# A minibinder for a beta/gamma crystallin, one side chain at a time

Picture an arginine on a strand, with aspartates close by and a loop of mixed greasy and polar residues farther along the surface. That was the site on our target, a beta/gamma crystallin from Betaproteobacteria, and facing it was a 90-residue minibinder. Every structure and outcome here was computed, so experiments might tell a different story.

The target sequence: MHFSPLLLTLTAFAFTSIFTFLPKDAQSETLIPRSMPGDKGKYYLLESMRTGNIVRSLHKRVGIDTVDFTRTETNCKNRQMRVLGSGEGEQDIKESPTPWFDLVPGSSKSDLANFVCKW

The starting binder: MSEKELEEMTYEEFKELVIEKYEEFVEEVEENEELYDKGAKKFVEKVKELAERVKGSEKVRNVIIQMSNFDYDVPVYIKRLIEVLEEEAQ

That arginine was the target's R61, and it formed a salt bridge with the binder's D37. Each candidate was built on the running best and compared with it. Mutations always refer to the binder.

## F70→I

We began in a binder loop, where F70 rested against the target's V83, F101 and K109. As for predicted binding, the isoleucine version held the target more tightly and became the running best.

I70 only grazed the target's S86, while the binder's N69 now met V83. Perhaps the smaller side chain let the loop settle better, though the contacts alone did not explain the gain.

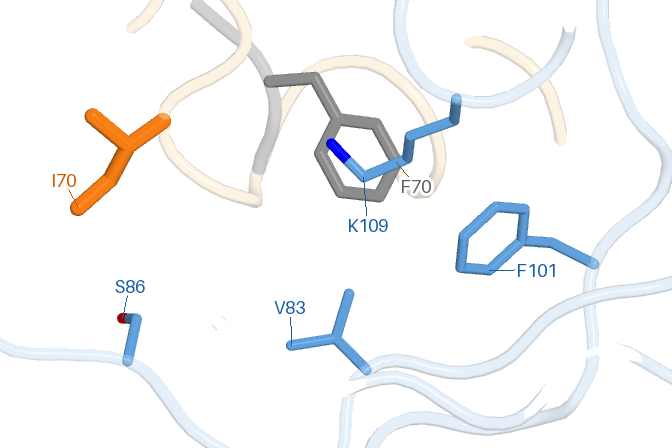
F70→I beside target V83, S86, F101 and K109, with the old side chain gray, the new one orange and the target's residues blue. The close-ups each come from a single predicted structure, whose polar contacts are dashed; a bond that most other predictions lack is treated as absent in the text.

## Y72→H

In the same loop, Y72 lay against the target's R61 and hydrogen-bonded to its D68. The change to histidine loosened the predicted grip, so tyrosine stayed.

H72 still touched R61 and even hydrogen-bonded to it, and the binder's N62 gained hydrogen bonds to the target's D102. But the link to D68 was gone, probably because histidine could not reach as far as the tyrosine hydroxyl.

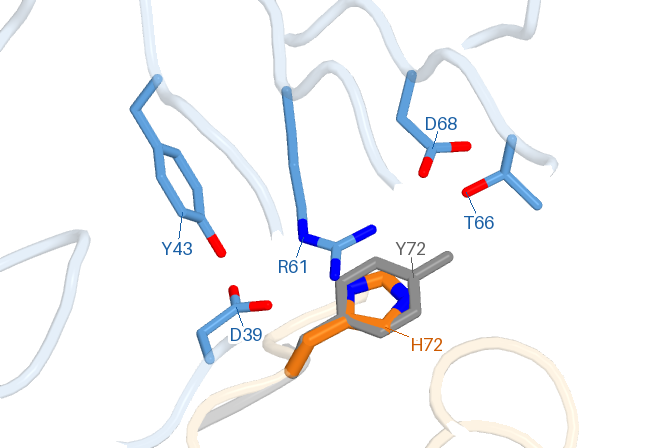
Y72→H, with target R61 and D68 among the residues drawn.

## Y72→E

What about an acid in place of that tyrosine, between the target's R61 and D68? Built into the running best, this mutation greatly weakened modelled binding and was dropped.

E72 did form a salt bridge with R61, but it also brought negative charge close to D68. A hydrogen bond had been traded for a likely repulsion. When you aim at a charge, look at its neighbours too.

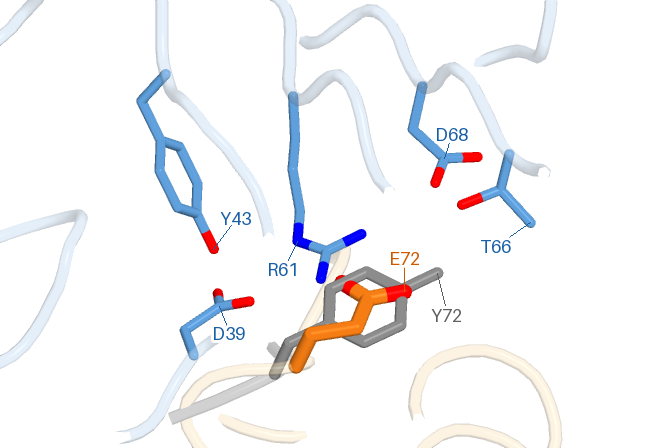
Y72→E near target R61 and D68.

## N69→F

The binder's N69, also in this loop, leaned on the target's V83. Following the switch to phenylalanine, the binder was expected to hold less tightly, and the running best stood.

F69 kept V83 and reached the target's T98 as well. The extra contact did not pay, possibly because a bulky ring fitted this loop position poorly.

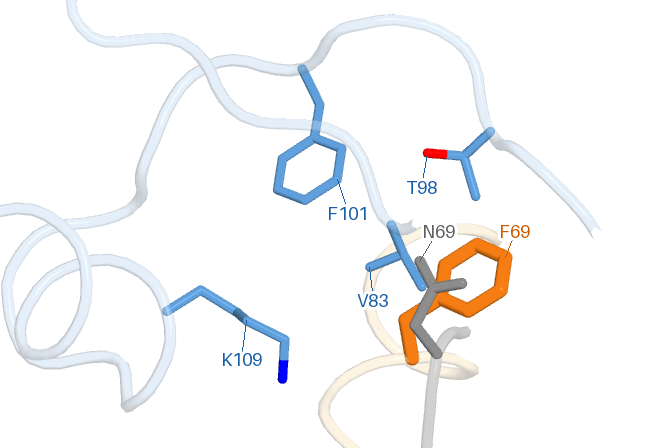
N69→F with target V83, T98, F101 and K109.

## K38→M

Over on the binder's third helix, K38 just brushed the target's D65. Here was the story with methionine: it was predicted to bind better, and we carried it forward.

M38 made no lasting contact with the target, so the contacts offered no explanation. Methionine suits helices, and an indirect effect on this one was plausible but unproven.

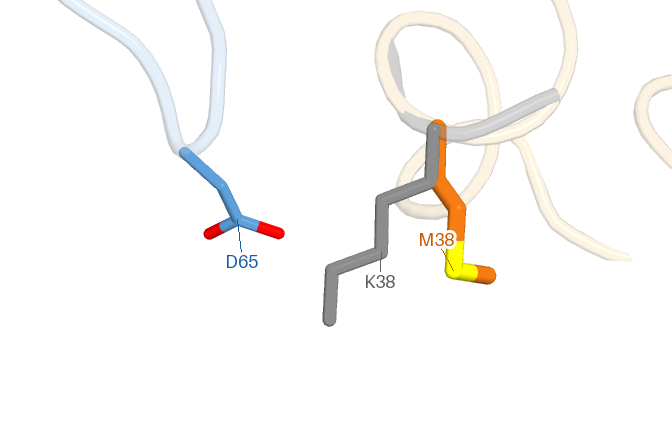
K38→M beside target D65.

## N62→S and N69→S

This candidate changed two asparagines. N62, on the fourth helix, lay against the target's F101. N69 touched V83, and its backbone hydrogen-bonded to the target's K109. Predicted binding went up, and both serines joined the running best.

S62 made only glancing contact with F101 and D102, while S69 kept the interactions of N69. Smaller side chains may have eased the fit, but neither mutation was tried alone, so the credit belonged to the pair.

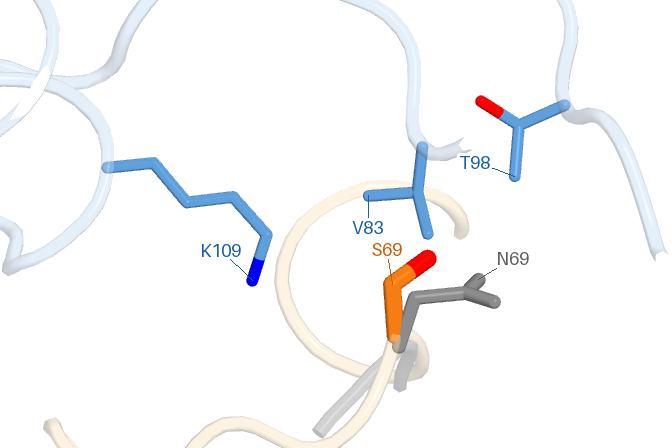
N69→S with target V83, T98 and K109.

## E33→D

Back on the third helix, E33 formed a salt bridge with the target's K40. With aspartate there, the binder was predicted to bind about as well as the running best, which stayed in place.

The shorter D33 lost the bridge and merely skimmed the target's K40 and I64. The binder's D37 also no longer sat near the like-charged target D65. Either the bridge was worth little, or that relief offset its loss.

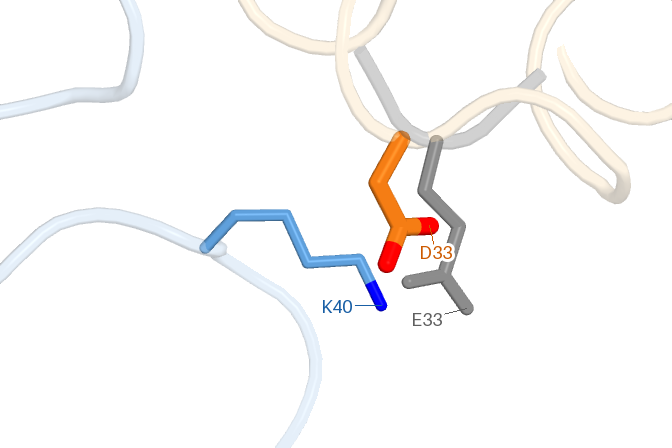
E33→D beside target K40.

## Y72→H, with M38, S62 and S69 present

Histidine came up again in the updated binder, where Y72 touched the target's R61 and D68 and hydrogen-bonded to the latter. The mutation loosened the computed grip severely and was discarded.

H72 retained only its contact with R61. The binder's D37 gained a hydrogen bond to the backbone of target T66, but its Q66 lost touch with target L103 and V104. Losing D68 again seemed costly, and the wider disturbance may explain the larger penalty.

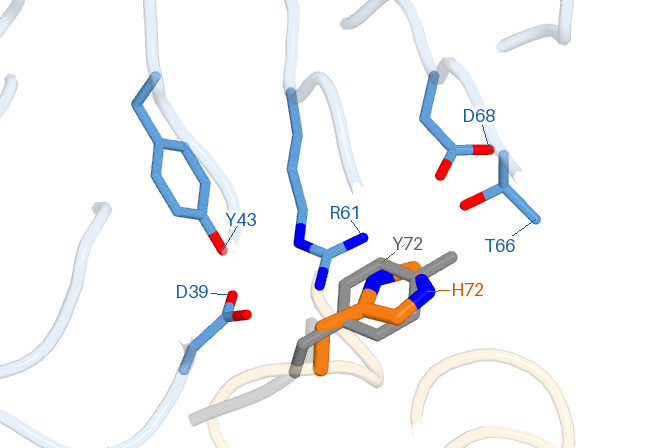
Y72→H in the updated binder, near target R61 and D68.

## I65→W

On the fourth helix, I65 nestled against the target's T98 and P99. Introduced into the running best, tryptophan sharply weakened predicted binding, so isoleucine remained.

W65 touched only T98. Although the binder's I70 picked up target K109, Q66 lost target L103 and V104, and S69 lost its backbone hydrogen bond to K109. The large ring probably pushed its neighbours out of position.

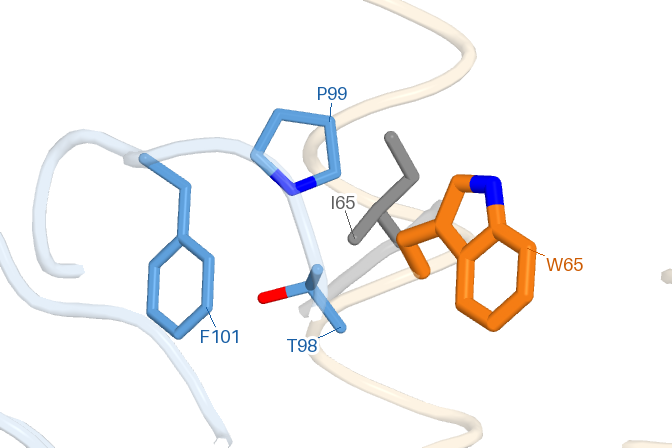
I65→W with target T98, P99 and F101.

## S62→I and Q66→M

S62 lightly touched the target's F101 and D102. The binder's Q66 was busier: it lay against F101, L103 and V104, hydrogen-bonded to the backbone of D102 and V104, and used its own backbone to bond to K109. After both mutations, the binder was expected to bind less tightly, and neither was kept.

I62 settled against F101. M66 kept F101 and V104 but lost L103 and the hydrogen bonds. That made methionine the suspect, although this pair could not establish it.

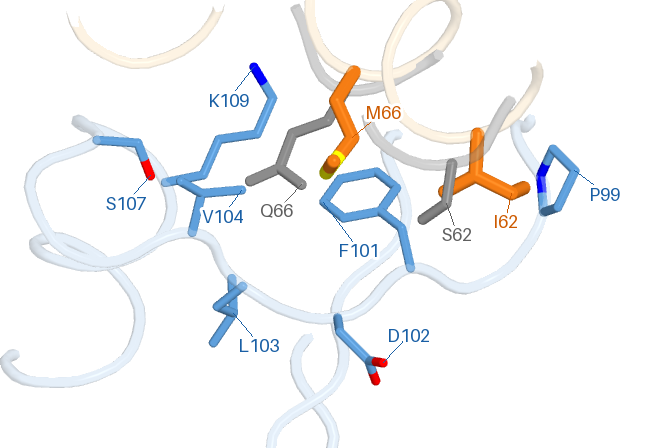
Q66→M and S62→I, with target F101, D102, L103, V104 and K109 among the residues drawn.

## Q66→M

Now take methionine alone, replacing the glutamine that bonded to the target's D102, V104 and K109. The upshot was far worse predicted binding, and Q66 stayed.

M66 again touched only F101 and V104. The binder's D71 lost its salt bridge to K109, Y77 lost V104, and I70 traded target D68 for K109. Methionine has no amide to pair with an exposed backbone, and that pairing probably anchored the region. The milder loss in the double mutant hinted that I62 had partly compensated.

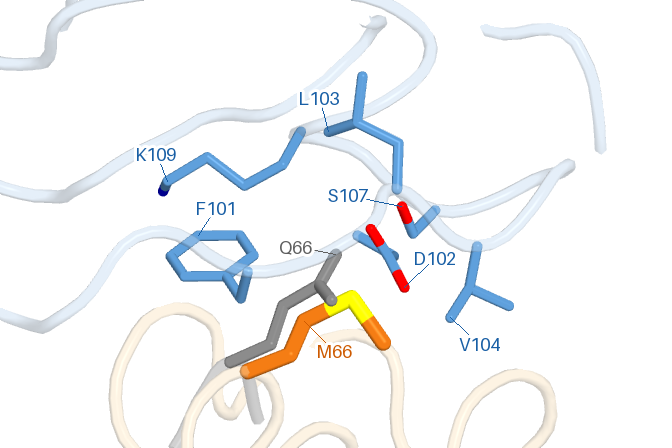
Q66→M with target F101, D102, L103, V104, S107 and K109.

## K41→P

K41, on the third helix, made only slight contact with the target's T66. With proline there, modelled binding fell steeply, and the running best was unchanged.

P41 had no steady partner. The binder's D37 no longer nestled against T66 or sat near target D65, and Q66 lost target L103. Proline lacks the backbone hydrogen a helix relies on, so it likely distorted the helix carrying D37.

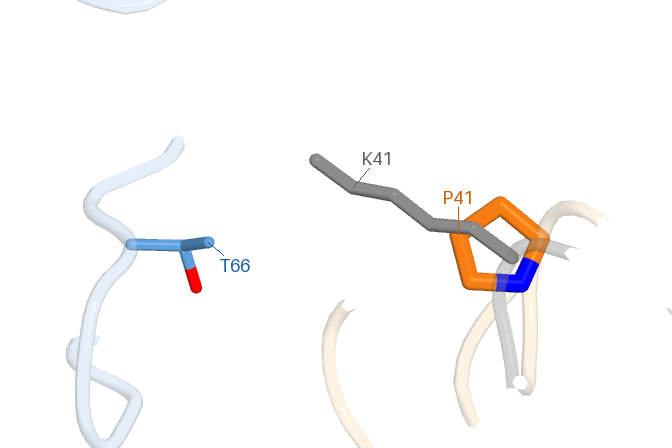
K41→P beside target T66.

## D37→E and Q66→K

D37 bridged to the target's R61 and hydrogen-bonded to T66 and the backbone of I64 and D65, despite the nearby negative charges of D39 and D65. The binder's Q66 held the target loop from F101 to V104. Asked how this pair would bind, the prediction said far more loosely, and it was set aside.

No reliable bound arrangement emerged, leaving no contacts to read. A longer acid or a lysine could each have upset precise hydrogen bonds, but their effects could not be separated.

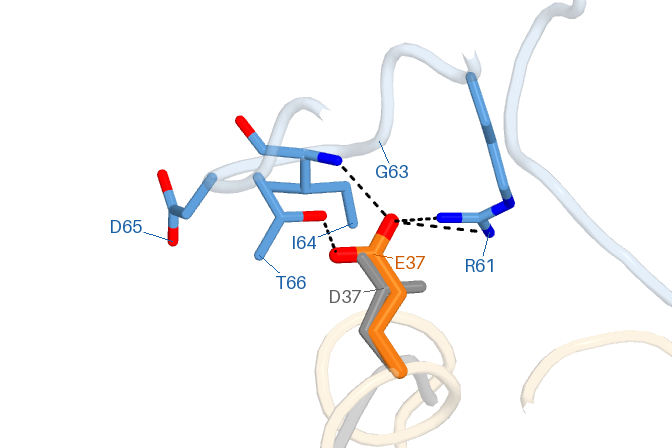
D37→E with target R61, G63, I64, D65 and T66.

## E33→D and D73→I

E33 paired with the target's K40. D73, in the binder loop, bridged to the target's R34, touched S107 and hydrogen-bonded to S108, close to the acidic D39. These mutations greatly loosened the expected grip and were not retained.

The binder could not be placed with any certainty. Since E33→D alone had been about neutral, suspicion fell on isoleucine, which could supply neither the charge nor the side-chain hydrogen bonds.

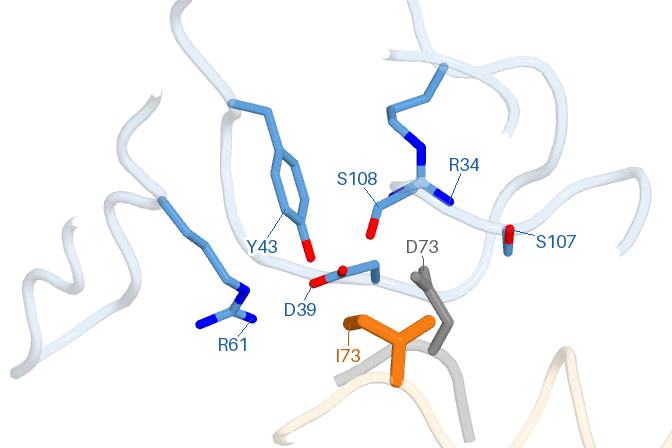
D73→I near target R34, D39, S107 and S108.

## E33→T

Here the glutamate that bridged to the target's K40 became a neutral threonine. Placed in the running best, this mutation roughly preserved predicted binding and was not adopted.

T33 only grazed the target's I64, and the binder's D73 lost its close packing with target S108. As with aspartate, the bridge vanished at little cost, suggesting it was dispensable.

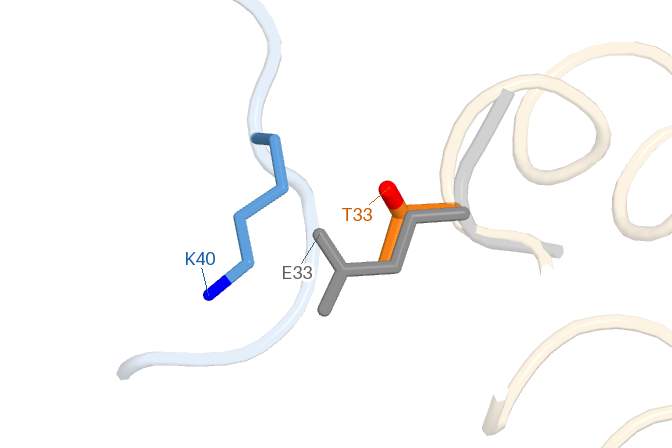
E33→T beside target K40.

## I65→P and Y72→E

I65 rested on the target's T98 and P99, and Y72 spanned its R61 and D68. Following these mutations, the binder was predicted to bind far less tightly, and both were left behind.

The modelling gave no trustworthy complex. Y72→E had already been very costly alone in an earlier binder, and proline may have disrupted the fourth helix, though its share was unknown.

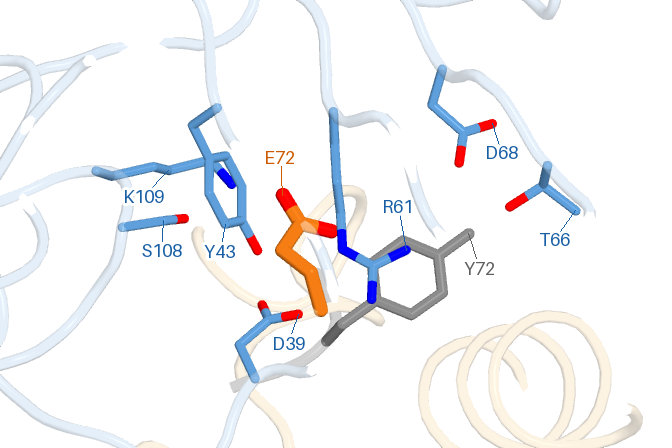
I65→P was part of this candidate, but the view shows Y72→E near target R61 and D68.

## What this target wanted

The best design overall carried K38→M, N62→S, N69→S and F70→I. It was predicted to bind far better than the start, with a confidently modelled interface.

Its sequence: MSEKELEEMTYEEFKELVIEKYEEFVEEVEENEELYDMGAKKFVEKVKELAERVKGSEKVRSVIIQMSSIDYDVPVYIKRLIEVLEEEAQ

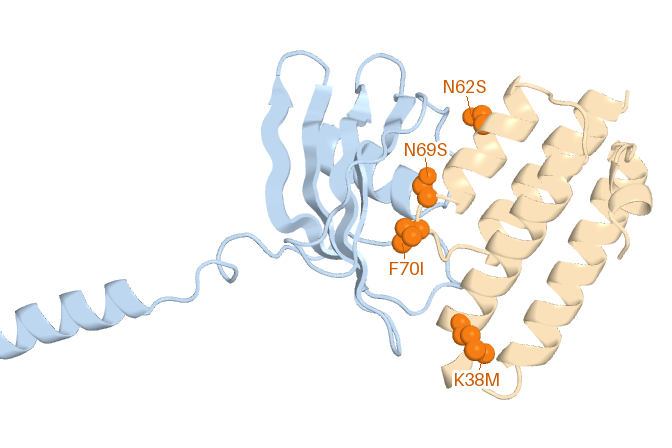
The whole final complex, with the target pale blue, the binder pale orange and the side chains that differ from the start as orange spheres.

So what did the predictions favor? At binder position 72, they favored tyrosine, lying against target R61 and bonding to D68. At 66, they favored glutamine, whose amide could pair with the backbone of target D102 and V104. At 65, compact isoleucine suited target T98 and P99. Aspartates at 37 and 73 met target R61 and R34 and looked worth keeping, though they were only changed in double mutants. The binder's Y36, D71, V76, Y77 and R80 completed the interface but went untested.

Around that core, the predictions preferred modest side chains: isoleucine at 70, serines at 62 and 69 as a pair, and methionine at 38. Position 33 tolerated losing its salt bridge. They disfavored large rings at 65 and 69, histidine or an acid at 72, methionine at 66, and proline in the contacting helices.